User: The target is a prevent-host-death family protein from Actinomycetes: MDVMTMSYEDVPFSELLHHPAATARRLDAVRALRLRRRDAGDLALIRADQLEQDSTVVDFTARLLAGLVRTDNIAALRQALPDALPWSIFLPEEDVETMLLELVDTARGAAALENLAPIALLLAQWRHSAEIYADPALHAILTREPEGDLGAVPLPEGETAE

The starting minibinder is: MRKEIKEVAEEALRLYGIGNLDKVIAYLERELERLFKKEVAKLESSEEKREVEEEYAESFARLVAFLERKAR

Where do they meet?

Advisor: Binder helices 1 and 3 cover a helical patch including target I132, L138, I141 and L142, flanked by salt bridges. All structures and binding effects here are computed, not measured. Mutations are in the binder, and residues numbered above 100 are the target's.

User: Which way does affinity move with R62I?

Advisor: It is predicted to stay put, so the start remains the working design. In helix 3, isoleucine loses arginine's salt bridge to target E131 but still rests against H128 and I132, suggesting the charge is dispensable.

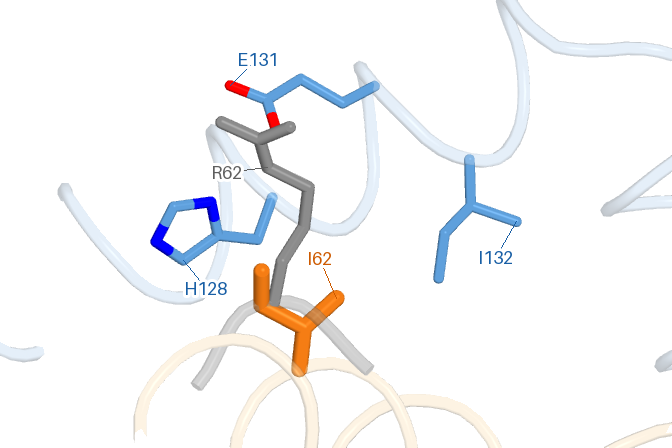
R62I beside target H128, E131 and I132, with the old side chain gray, the new orange and the target blue. Throughout, dashed lines are the polar contacts of just the one model drawn; some don't hold up in repeat predictions, and the text doesn't count them.

User: Would E10R be a stronger or weaker candidate?

Advisor: Neither, by prediction, and it is left out. In helix 1, glutamate touches target I141 and pairs with R144. Arginine instead meets I132 and L142 in a different pose, hydrogen-bonding to L142's backbone, which may compensate.

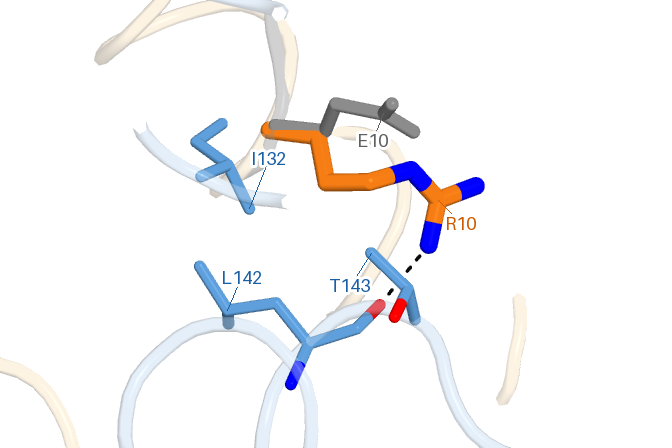
E10R with target I132, L142 and T143.

User: Is L15I/Y16A/R69G an improvement or a regression?

Advisor: A large predicted regression, with no reliable placement. L15 only grazes the target and Y16 has no lasting contact, whereas R69 pairs with target E102 and leans on W126. Glycine removes that side chain and can loosen helix 3, making it a suspect.

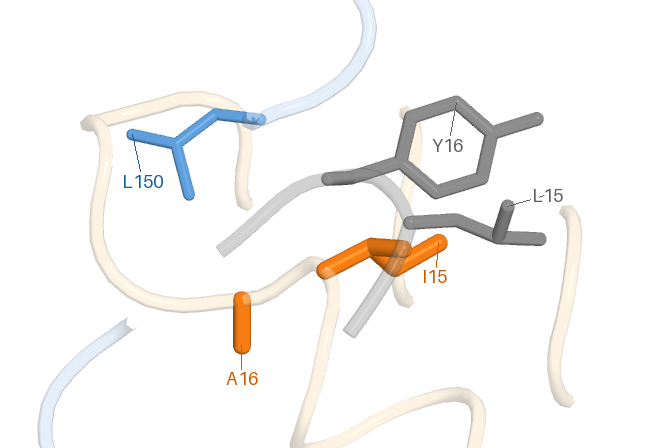
L15I and Y16A near target L150.

User: What does A61Q do to affinity?

Advisor: Essentially nothing in the prediction, so it isn't kept. Either side chain just brushes target H128 from helix 3.

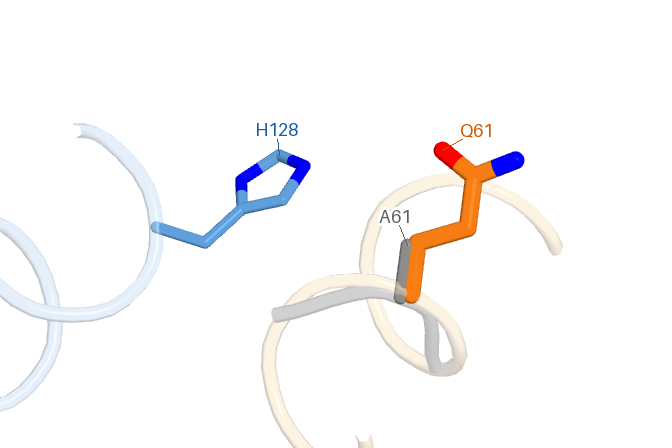
A61Q near target H128.

User: Does R62Y look stronger or weaker?

Advisor: Weaker, with no dependable pose predicted. Since isoleucine is tolerated, the lost salt bridge is an unlikely explanation alone. A rigid ring may fit poorly among target H128, E131 and I132.

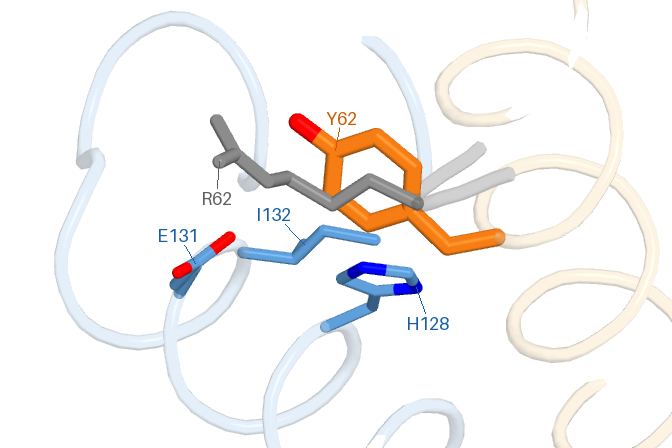
R62Y with target H128, E131 and I132.

User: Does E10M/Y16V/R69K improve on the working design?

Advisor: It regresses sharply in the model, and its placement is uncertain. Methionine cannot form E10's salt bridge to target R144, valine is a poorer helix former than tyrosine, and lysine may not reproduce R69's grip on E102 and W126. Their effects can't be separated.

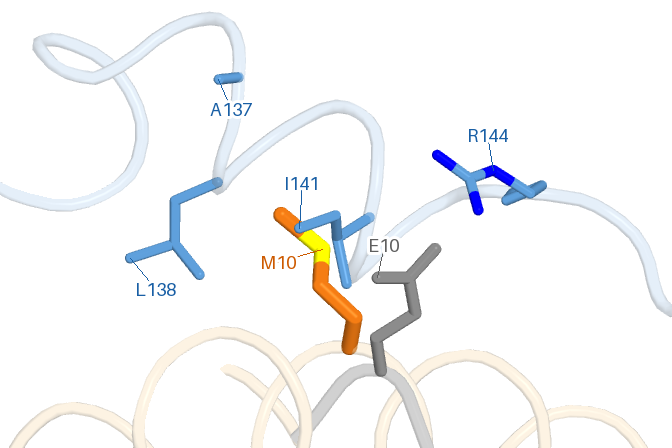
E10M near target L138, I141 and R144.

User: Where does L15R/A26E/E31Y take affinity?

Advisor: Upward, by prediction, and this becomes the working design. Helix 2 positions 26 and 31, previously without stable contacts, now reach the target's tail: E26 meets V153 and Y31 lies against P154, as aromatic rings often do with proline. R15 makes only glancing contacts, while R14 gains a backbone hydrogen bond to E147. K6 leaves L138, but the broader interface probably outweighs that.

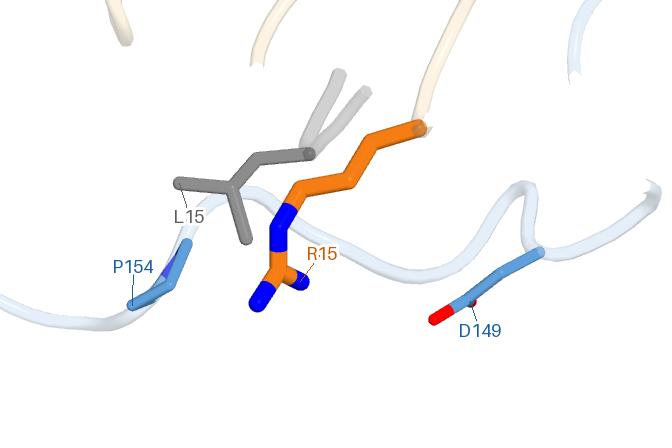
L15R near target D149 and P154.

User: Is L13Q/R34W/R62I a stronger or weaker candidate?

Advisor: Stronger, the model suggests, and all three carry forward. Q13 in helix 1 keeps leucine's contact with target L142 and adds a hydrogen bond to R144's backbone. In helix 2, W34 rests on P156, where arginine touched E157. I62 keeps its neighbors without the salt bridge, and N20 and K23 now reach D149. R62I alone was neutral, which points toward the other mutations without singling one out.

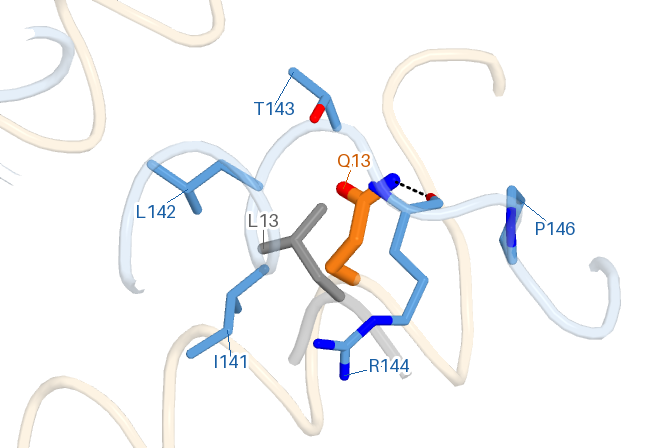
L13Q with target L142, R144 and P146.

User: Is N20D/I62L/K70R a step forward or back?

Advisor: A long predicted step back. Loop residue D20 puts negative charge beside target D149, likely repelling it. R70 loses lysine's hydrogen bond from helix 3 to Y133, while L62 keeps isoleucine's partners. K23's packing against D149 and R15's backbone bond to L150 also go, consistent with a loosened tail.

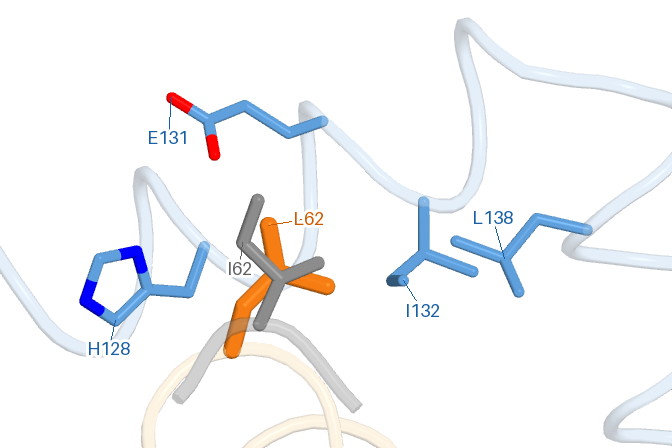
I62L with target H128, E131 and I132.

User: How does affinity respond to R14F/R15P/R69H?

Advisor: Predicted affinity falls steeply, and no convincing pose emerges. Phenylalanine cannot replace R14's salt bridge to target E147. Proline lacks a backbone NH and may distort helix 1 where R15 bonds to L150. Histidine is shorter than R69 and mostly uncharged, a poor partner for E102. Any could contribute.

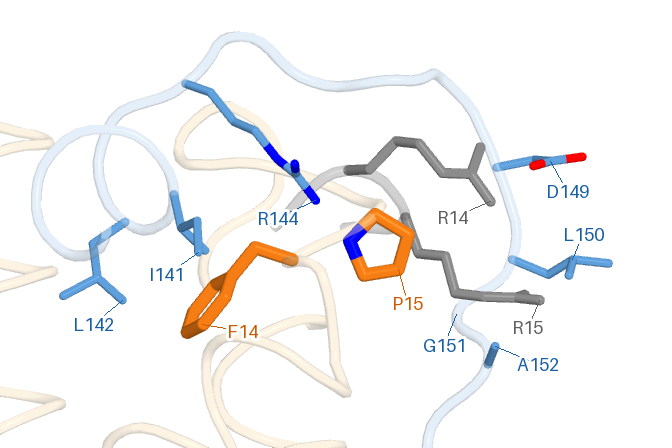
R14F and R15P near target R144, D149 and L150.

User: Would E10R/E26K/F66L bind more strongly or more weakly?

Advisor: Much more weakly, by prediction, with no settled placement. F66 in helix 3 nestles among target S129, I132, Y133, H139, L142 and T143, and leucine may underfill that pocket. The charge also reverses at E26, beside V153, and at E10, which pairs with R144. E10R was tolerated earlier, but in another design and pose.

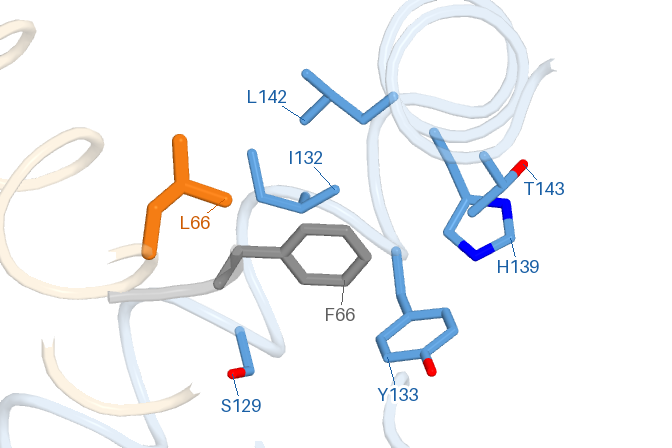
F66L among target I132, Y133, H139 and L142.

User: Is A65I an advance or a setback?

Advisor: Neither; it is modelled on par and isn't adopted. This helix 3 position trades target H128 for Q125, while I62 loses E131 and L63 loses L138. Extra hydrophobic bulk seems to buy nothing.

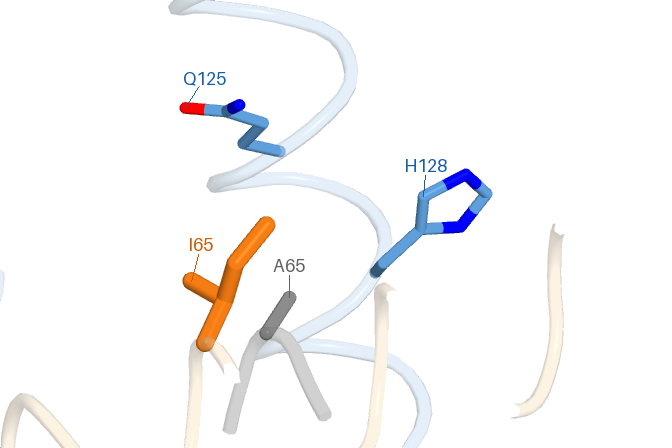
A65I with target Q125 and H128.

User: Which direction does affinity take with Q13M/N20A/R69N?

Advisor: Downward, in the prediction. M13 touches target L142 and R144 but lacks glutamine's backbone hydrogen bond. A20 loses D149, and N69 keeps W126 without the E102 salt bridge. These polar losses may add up.

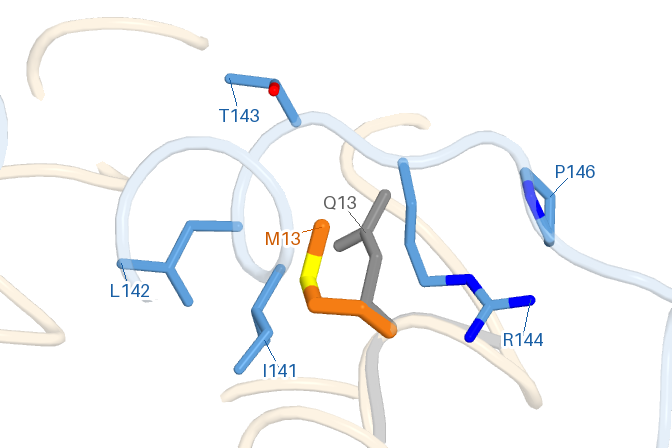
Q13M with target L142 and R144.

User: Does A9R/K23R/K38F make a stronger or weaker candidate?

Advisor: A far weaker one computationally, with an unreliable pose. A9 skims target I141 and L142, so arginine might crowd them. K23 pairs with D149 and bonds to G151's backbone, a geometry arginine may not match. K38 has no regular target contact, so contacts say little about K38F.

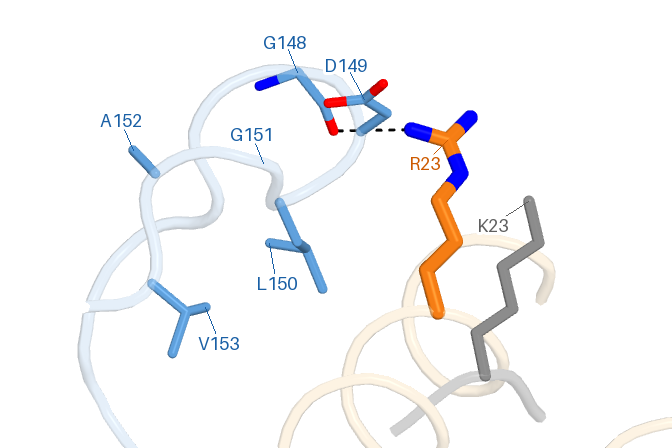
K23R near target D149, G151 and V153.

User: Is A65D an improvement or a regression?

Advisor: A predicted improvement, and the new working design. Alanine merely touches target H128; aspartate hydrogen-bonds to it and also meets Q125. Elsewhere, K6 regains L138 and K23 leaves V153. Since isoleucine gave no gain, this spot seems to reward a hydrogen-bond acceptor over bulk.

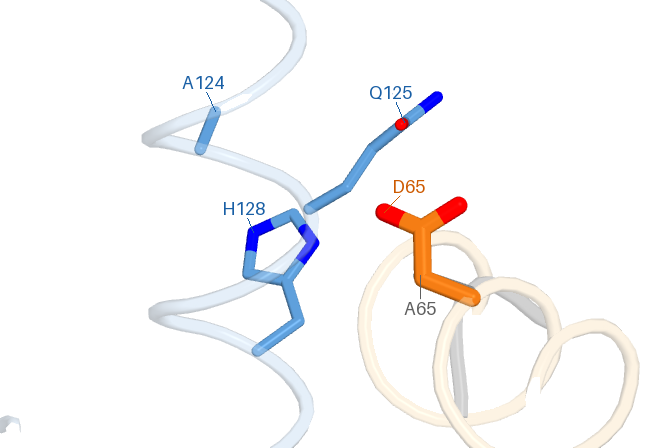
A65D with target Q125 and H128.

User: What happens to affinity with R15L/Y16Q/G17M?

Advisor: It drops heavily in the model, and the pose shifts. L15 keeps target P154 but loses the backbone bond to L150. Y16 has come to bond with the backbone of G148, G151 and A152; Q16 only touches E147 and L150. Loop residue M17 reaches V153 and P154, where glycine grazed P146, but E10's salt bridge and Q13's contact with L142 disappear. The new packing apparently cannot repay these losses.

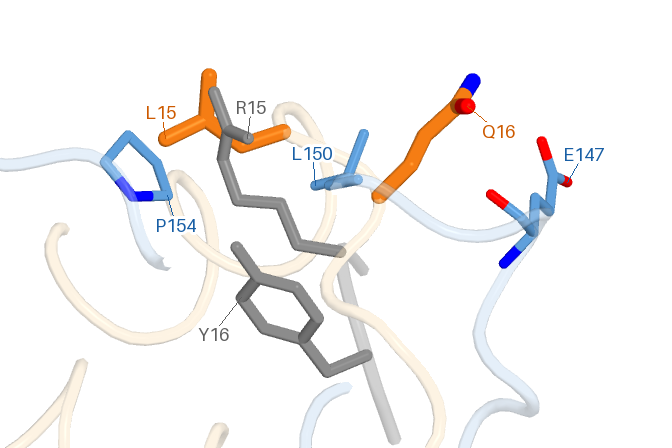
R15L and Y16Q with target E147, L150 and P154.

User: Which design comes out best?

Advisor: L13Q/L15R/A26E/E31Y/R34W/R62I/A65D, predicted to bind far better than the start, with a confidently modelled interface: MRKEIKEVAEEAQRRYGIGNLDKVIEYLERYLEWLFKKEVAKLESSEEKREVEEEYAESFAILVDFLERKAR

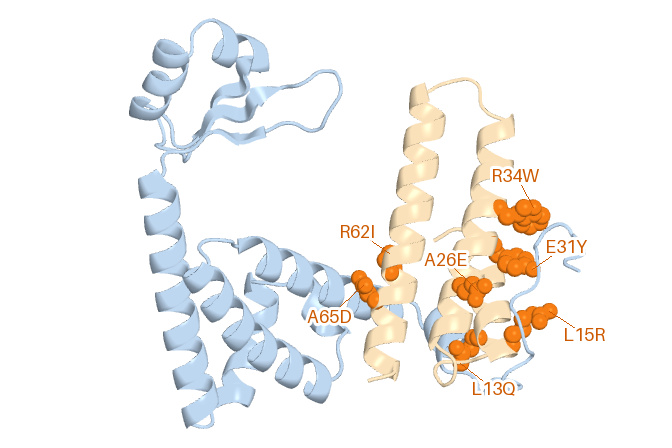
The final complex, with the target pale blue, the binder pale orange and mutated side chains as orange spheres.

User: What does this target want from a binder?

Advisor: The predictions favor a hydrophobic center with polar edges: F66 in its pocket, L63 and L67 against target L142, and isoleucine or arginine at 62. Around it, D65 accepts a hydrogen bond from H128, R69 pairs with E102, and K70 bonds to Y133.

They also favor holding the target's tail: hydrogen bonds to its backbone from Q13, R14, R15, Y16 and R30, positive side chains at 14 and 23 facing E147 and D149, and aromatic Y31 and W34 against P154 and P156.

They disfavor tyrosine at 62. Negative charge near D149, proline at 15, a smaller residue at 66 and replacing Y16 or R69 also look risky, though those warnings, like most of these preferences, come from mutations made in combination.